# Side-chain swaps in a minibinder against molybdenum cofactor biosynthesis protein B

The target is molybdenum cofactor biosynthesis protein B: MIEVGILTISDKGARGEREDRSGKVIEEIVKKIEGEVKYYRIIPDEEEIIQDELIKAVDKLHLDLILTTGGTGLGKRDVTPEATLAVIEKEVPGISEIIRSESFKQTNRAILSRGVAGIRKKSLIINLPGSPKGVEESLEIILKALPHGIEIIKGEITECAR

The starting design is an 87-residue helical minibinder: SERELRRNLRRANRYAALWGYGLQEAREEEGASEEELARLREELERLRREARAARTYEEAEAFIRRAREAYAAQKSPTFQALLRLLQ

This is the structural model for those sequences.
């Protein structure tokens, strides 16, 4: 079982002005890899709060997989990638690269996403787009690789396969 | 100026957003009573309405002053920390 945290990053969501459809989409999709959501928060587009929530999810809650949605665009308050880079110890660039390249087949706007992915301690953190459709497409692209990667990060197996 | 008004309206909206986060923290990490949570929810609704109602620079400034007083009145360490971010 994979313990999952979801952080929905939205100023409107945090003040109660938007239903979080993207968080619900994530919760349903992670069931396909036996993911169970243990932590869920809607938080504002504040870099310090995002950092604190990521650190909590990893350092206090010991979650295996933290999925963020929102704050990856070009706007002034889109700071999720910067907050994520500030707390990860090792970047996993292939995840964000494949999300962008596969999403580009659907829309040329995919190159404007600034999402990143990385490892902190024994946890994998992945930035997803803010929209429900973007979340669905992005997560489905990477979903099959997540269980194996998480097992390696947790030290349950070694990376011996080719 | 209009640029200053828009900036103040964005600042005003941040107060409601961070209050919403503080409410989540009070419920889940600080163990606030149901009475305290109800008060915090009512205040969130007030902050949302007042921020939306502000249409002039002066109204936004007056809202910001009242919102800062509401934050300062909270005994919660979370709300005090959030007030510092709203500088």
């Amino acid at each position: 079982m994979i313990e999952v945290g979801i952080l929905t990053i939205s100023d409107k969501g945090a003040r109660g002005e938007r239903e979080d459809r993207s968080g619900k989409v994530i919760e349903e999709i992670v069931k396909k890899i036996e993911g169970e959501v243990k932590y869920y928060r809607i938080i504002p587009d504040e870099e310090e709060i995002i950092q604190d929530e990521l650190i909590k999810a990893v350092d206090k809650l010991h979650l295996d997989l933290i999925l963020t949605t929102g704050g990856t665009g070009l706007g002034k308050r889109d700071v999720t990638p910067e907050a994520t880079l500030a707390v990860i110890e090792k970047e996993v660039p292939g995840i964000s690269e494949i999300i962008r390249s596969e999403s580009f087949k659907q829309t040329n706007r995919a190159i404007l996403s600034r999402g990143v992915a990385g490892i902190r301690k024994k946890s994998l953190i992945i930035n997803l787009p803010g929209s429900p459709k973007g979340v669905e497409e992005s997560l489905e692209i990477i979903l099959k690789a997540l269980p194996h990667g998480i097992e390696i990060i947790k030290g349950e197996i070694t990376e011996c396969a080719r | 100026s209009e640029r200053e008004l828009r900036r103040n309206l964005r600042r005003a909206n941040r107060y409601a957003a961070l209050w919403g986060y503080g409410l989540q923290e009070a419920r889940e990490e600080e163990g606030a009573s149901e009475e305290e949570l109800a008060r915090l929810r009512e205040e969130l609704e007030r902050l949302r309405r007042e921020a939306r109602a502000a249409r002039t620079y002066e109204e936004a400034e007056a809202f910001i002053r009242r919102a800062r007083e509401a934050y300062a009145a909270q005994k919660s360490p979370t709300f005090q920390a959030l007030l510092r971010l709203l500088q």

All structures and binding effects described here are computed, not measured.

The binder's first helix makes most of the contacts, running from target Arg15 across Pro44 and Ile49 to Arg41 and Lys56. Its second helix reaches target Arg15 and Glu17, and its fourth rests on target Glu48 and Ile49. Each mutant is made from, and compared with, the best design so far, called the template.

1. Asn13→Lys with Ala17→Tyr has a strongly negative predicted effect. In the template, these first-helix residues lie against target Arg15 and Asp11, respectively. The mutant cannot be placed reliably, so charge repulsion from lysine and crowding by tyrosine are only possible causes.

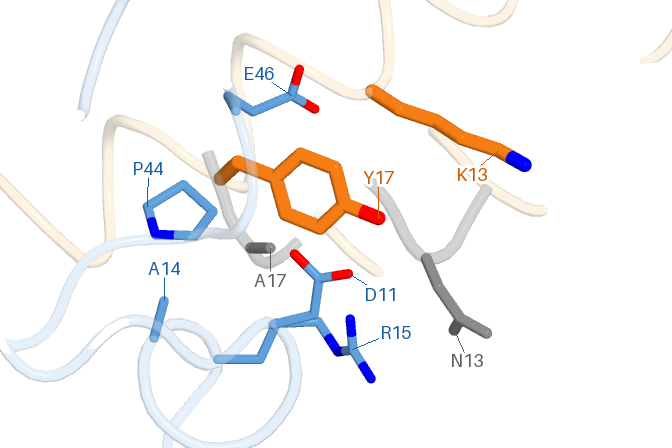
Asn13→Lys and Ala17→Tyr, with old side chains gray, new ones orange, and target Asp11, Ala14, Arg15, Pro44 and Glu46 blue. Throughout, dashed lines are the polar contacts of just the one model drawn; the text follows the consensus of the predictions, so the two can differ.

2. With Glu25→Lys, predicted affinity is much higher. The first-helix glutamate pairs with target Arg41 but also sits near the negative charge of target Glu53. Lysine only grazes Arg41, which suggests that relieving the repulsion is worth more than the lost salt bridge. This mutant becomes the template.

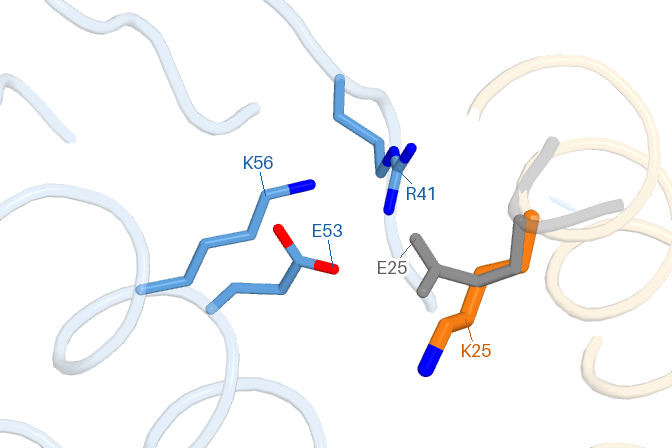
Glu25→Lys beside target Arg41, Glu53 and Lys56.

3. Asn13→Arg with Gln24→Pro ranks far lower. Binder Asn13 touches target Arg15, and binder Gln24 hydrogen-bonds to the backbone of target Ile42. No dependable pose emerges, but proline cannot donate that bond and may distort the first helix.

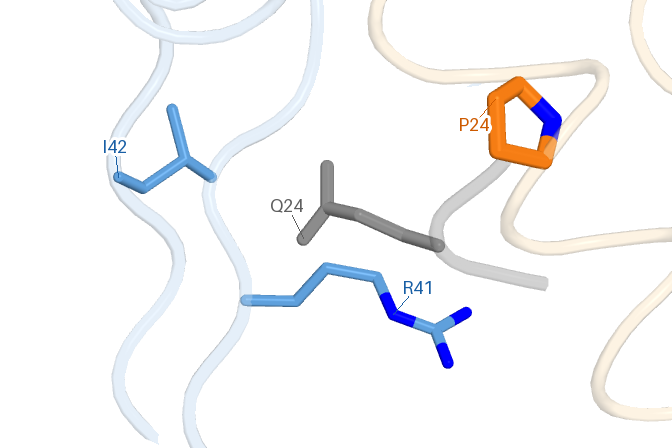
Gln24→Pro laid onto the template's pose, near target Arg41 and Ile42.

4. Glu29→Asp with Ala81→Arg is expected to help. The shorter acid keeps the salt bridges to target Arg41 and Lys56 while, in this model, clearing target Glu53. On the fourth helix, where alanine has no steady partner, arginine pairs with target Glu48 and Asp52. Either swap could supply the gain, and both enter the template.

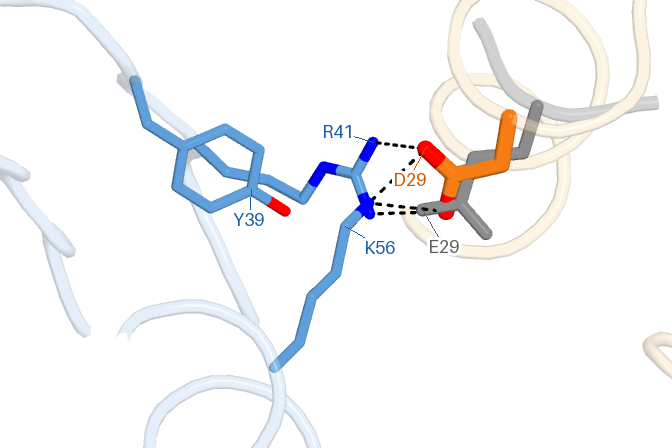
Glu29→Asp with target Tyr39, Arg41 and Lys56.

5. For Leu18→Phe with Tyr21→Phe, predicted affinity is much lower. Both original residues cover target Pro44 and Ile49 from the first helix, and the tyrosine also hydrogen-bonds to target Glu53. The mutant's placement is uncertain, though the missing hydroxyl and the added bulk at position 18 are both plausible costs.

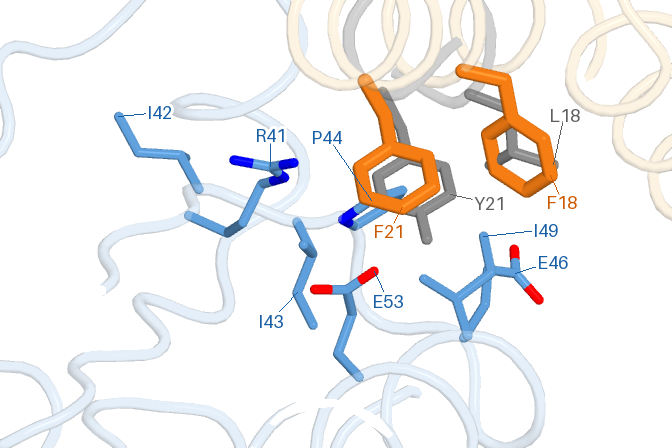
Leu18→Phe and Tyr21→Phe facing target Ile43, Pro44, Glu46, Ile49 and Glu53.

6. Tyr21→Asp alone ranks far lower. Tyrosine touches target Arg41, Ile43, Pro44, Ile49 and Glu53, whereas the mutant finds no convincing fit. Aspartate is probably too small to cover this partly nonpolar patch, and it would bring a negative charge toward Glu53.

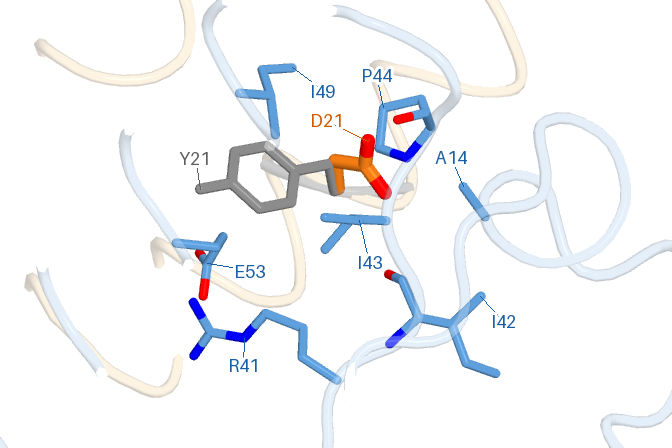
Tyr21→Asp laid onto the template's pose, among target Arg41, Ile43, Pro44, Ile49 and Glu53.

7. The predicted effect of Ala16→Met with Leu18→Phe is negative. Position 16 still meets target Arg15, and position 18 still meets target Pro44, Glu46 and Ile49. However, binder Arg14, Ala17 and Leu82 lose their packing against target Arg77, Asp11 and Ile49, respectively, perhaps because the larger side chains shift the binder.

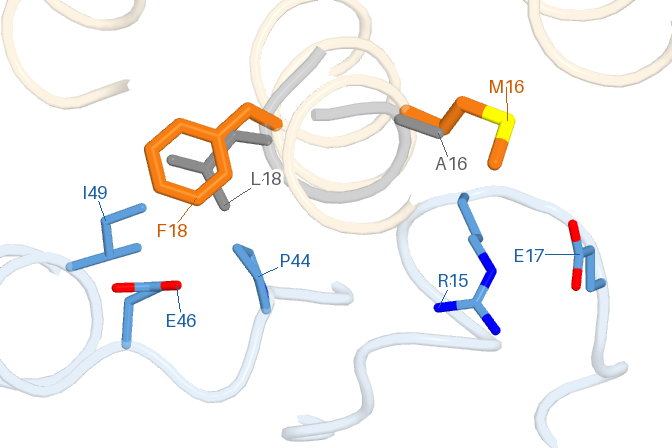
Ala16→Met and Leu18→Phe with target Arg15, Glu17, Pro44, Glu46 and Ile49.

8. Leu18→Ile with Asp29→Glu is expected to hurt considerably. Isoleucine, which branches closer to the backbone, keeps contact with target Glu46 but loses Pro44 and Ile49. Glutamate again puts a negative charge near target Glu53. Poorer packing and renewed repulsion may both contribute.

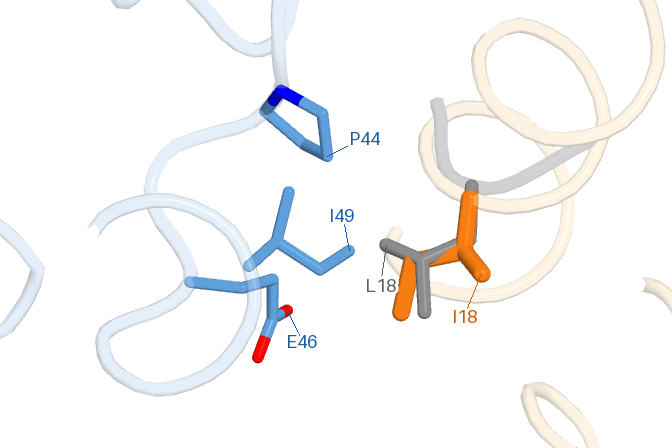
Leu18→Ile beside target Pro44, Glu46 and Ile49.

9. Asn13→Arg with Gln24→Glu gives much lower predicted affinity. With no trustworthy pose, chemistry is the only guide: arginine may repel target Arg15, and charged glutamate cannot replace glutamine as a hydrogen-bond donor to the backbone of target Ile42.

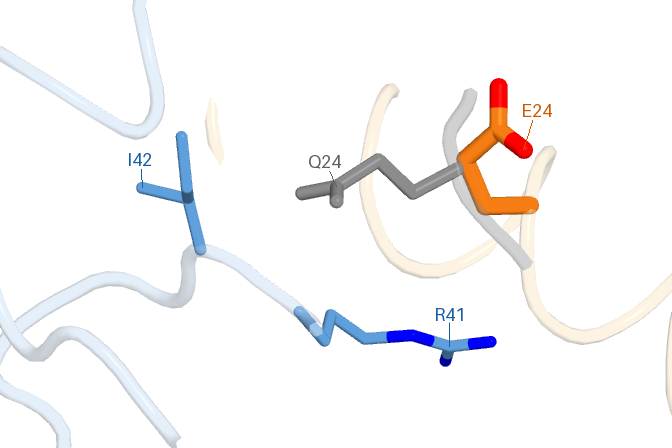
Gln24→Glu next to target Arg41 and Ile42.

10. Tyr21→Phe with Leu44→Tyr ranks far below the template. The first swap removes the hydroxyl that bonds to target Glu53, while the second enlarges a second-helix residue that only brushes target Arg15. The mutant's contacts are unresolved, and neither swap can be singled out.

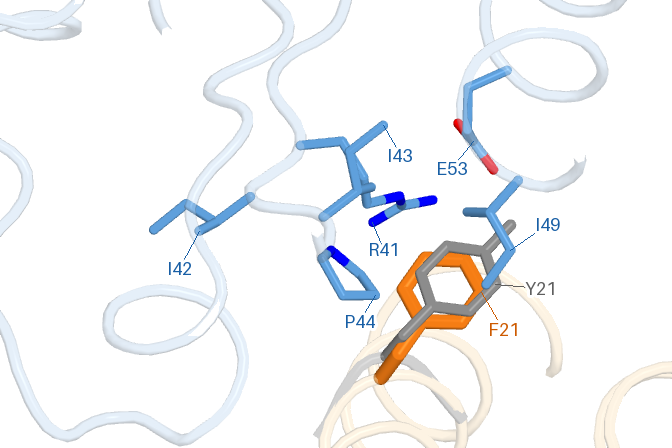
Tyr21→Phe among target Arg41, Ile43, Pro44, Ile49 and Glu53.

11. For Gln24→Asp with Leu44→Tyr, the predicted effect is strongly negative. Aspartate is shorter than glutamine and lacks its amide, so the bond to target Ile42 is probably lost. No reliable pose shows how the tyrosine fares near target Arg15.

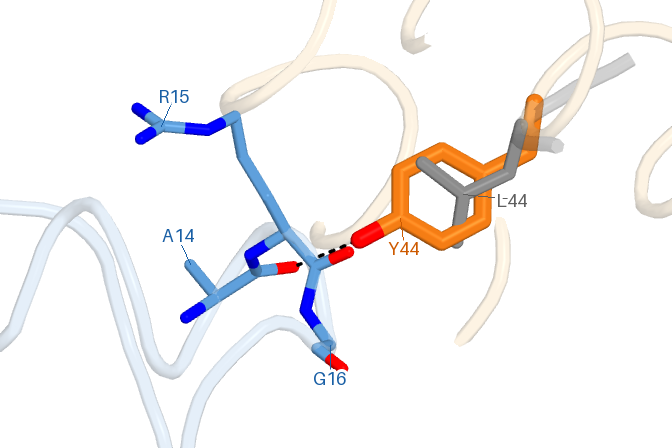
Leu44→Tyr near target Ala14, Arg15 and Gly16.

12. Ala16→Val with Leu44→Phe ranks higher. Valine keeps alanine's contact with target Arg15, and phenylalanine now rests against that arginine, which leucine hardly reaches. Fuller packing there may outweigh two losses: binder Ala17's packing against target Asp11 and binder Arg48's salt bridge to target Glu17. Both swaps join the template.

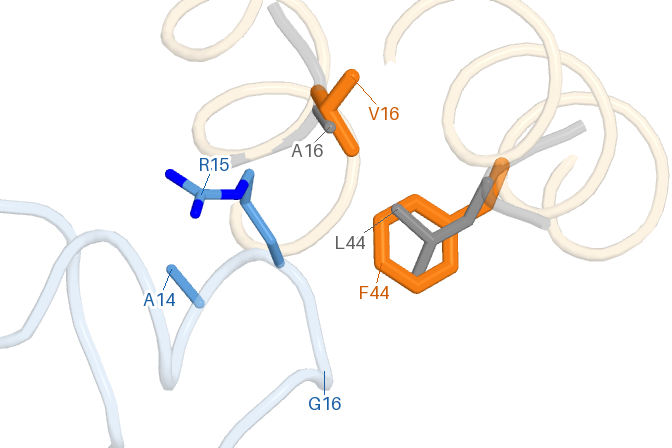
Ala16→Val and Leu44→Phe around target Ala14, Arg15 and Gly16.

13. Ala17→Trp is expected to hurt greatly. Alanine lightly touches target Asp11, Ala14, Arg15 and Pro44. The mutant has no well-defined placement, possibly because the space among these residues is too tight for tryptophan.

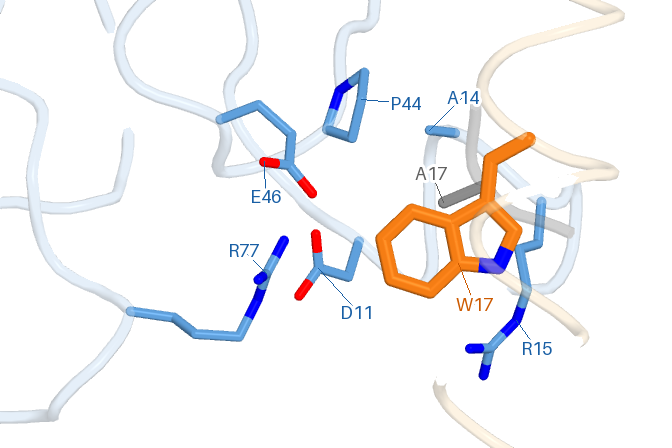
Ala17→Trp amid target Asp11, Ala14, Arg15 and Pro44.

14. With Gly20→Leu and Tyr21→Ser, predicted affinity is far lower. Glycine sits just off target Ala14, where leucine may not fit, and serine is too short to span the tyrosine's patch. Both explanations are tentative, since the binding pose is uncertain.

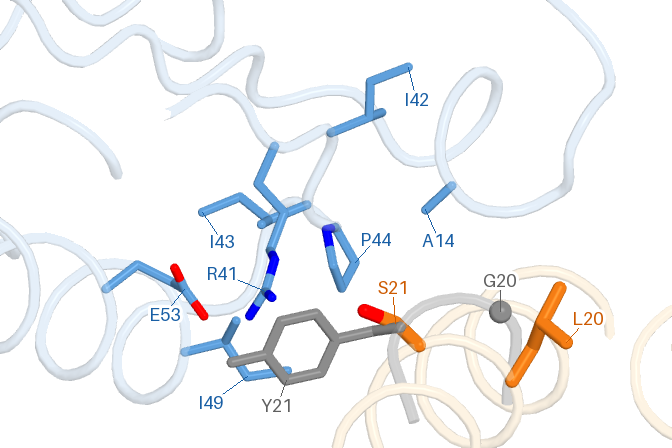
Gly20→Leu and Tyr21→Ser laid onto the template's pose, with target Ala14, Ile43, Pro44, Ile49 and Glu53.

15. Arg48→Met with Leu85→Gln has a large negative predicted effect. On the second helix, methionine loses arginine's hydrogen bond to the backbone of target Arg15. On the fourth, glutamine only skims target Glu48 and Ile49, where leucine packs. Either loss could account for the drop.

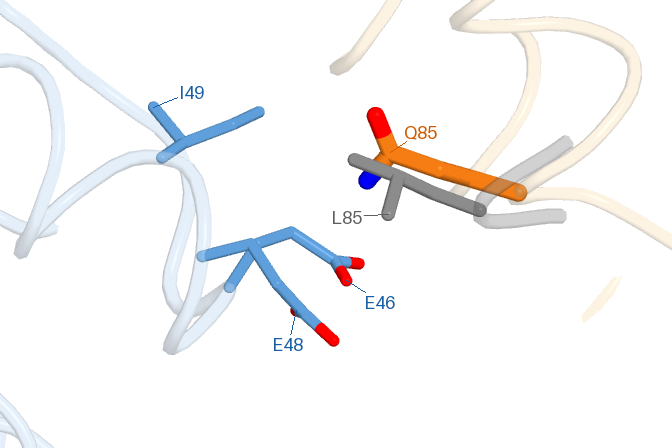
Leu85→Gln beside target Glu46, Glu48 and Ile49.

16. Gly20→Pro ranks much lower. Like glycine, proline scarcely meets target Ala14, but its neighbors' contacts change. Binder Gln24 gains hydrogen bonds to target Arg41 and Glu53, while binder Tyr21 loses its packing against target Arg41 and Ile43. Proline may strain the helix and displace the tyrosine.

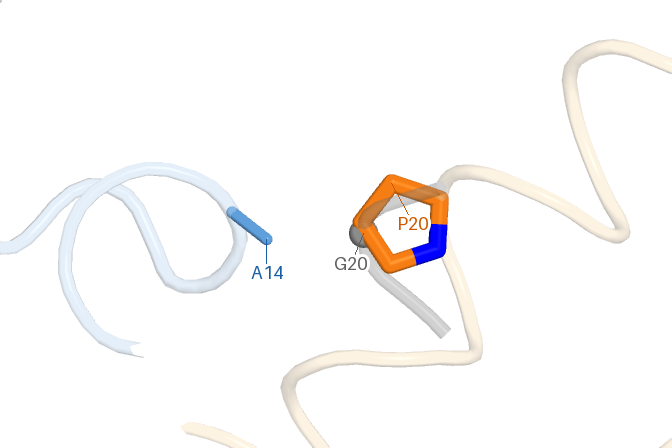
Gly20→Pro opposite target Ala14.

17. Val16→Tyr with Arg81→Ser is expected to hurt substantially. Tyrosine stays against target Arg15 and adds a hydrogen bond to target Glu17, but serine gives up the salt bridge to target Asp52. Binder Tyr21 also loses its packing against target Pro44. The losses appear to outweigh the new bond.

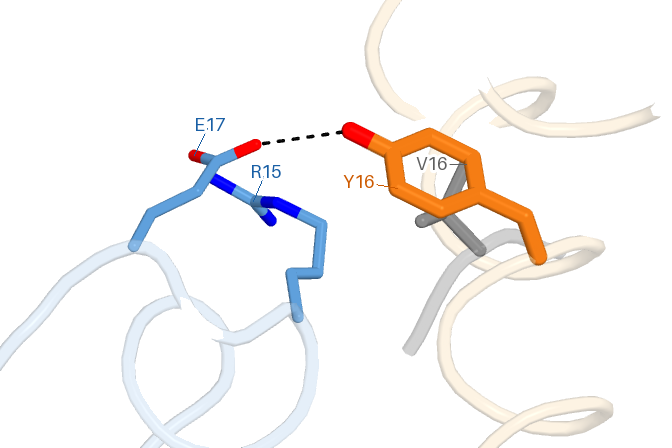
Val16→Tyr with target Arg15 and Glu17.

The best design is mutant 12, which carries Ala16→Val, Glu25→Lys, Glu29→Asp, Leu44→Phe and Ala81→Arg. It ranks far higher than the starting design, and its interface is modelled with confidence.

Its sequence is: SERELRRNLRRANRYVALWGYGLQKAREDEGASEEELARLREEFERLRREARAARTYEEAEAFIRRAREAYAAQKSPTFQRLLRLLQ

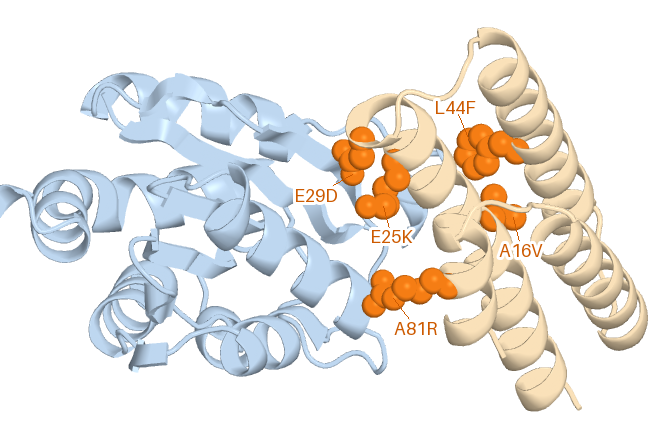
The final complex, with the target pale blue, the binder pale orange and side chains that differ from the start as orange spheres.

At the center of the interface, the predictions favor binder Leu18 and Tyr21 over target Pro44 and Ile49, with the tyrosine hydroxyl reaching target Glu53 and binder Gln24 bonding to the backbone of target Ile42. Around target Arg15, they favor neutral Asn13, the nonpolar pair Val16 and Phe44, and a hydrogen bond from Arg48. Binder Leu82 and Leu85 add nonpolar cover over target Ile49.

The favored charges reflect all of a residue's neighbors. Lysine ranks above glutamate at binder position 25, near target Glu53, even at the cost of a salt bridge. A short acid at 29 facing target Arg41 and Lys56 is favored together with arginine at 81 facing target Asp52.

The predictions argue against a bulky ring at binder position 17, proline at 20 and aspartate at 21. Other replacements of Tyr21, positive charge at 13, acids at 24 and replacements of Leu18, Arg48 or Leu85 also look unfavorable, though that evidence comes only from paired swaps.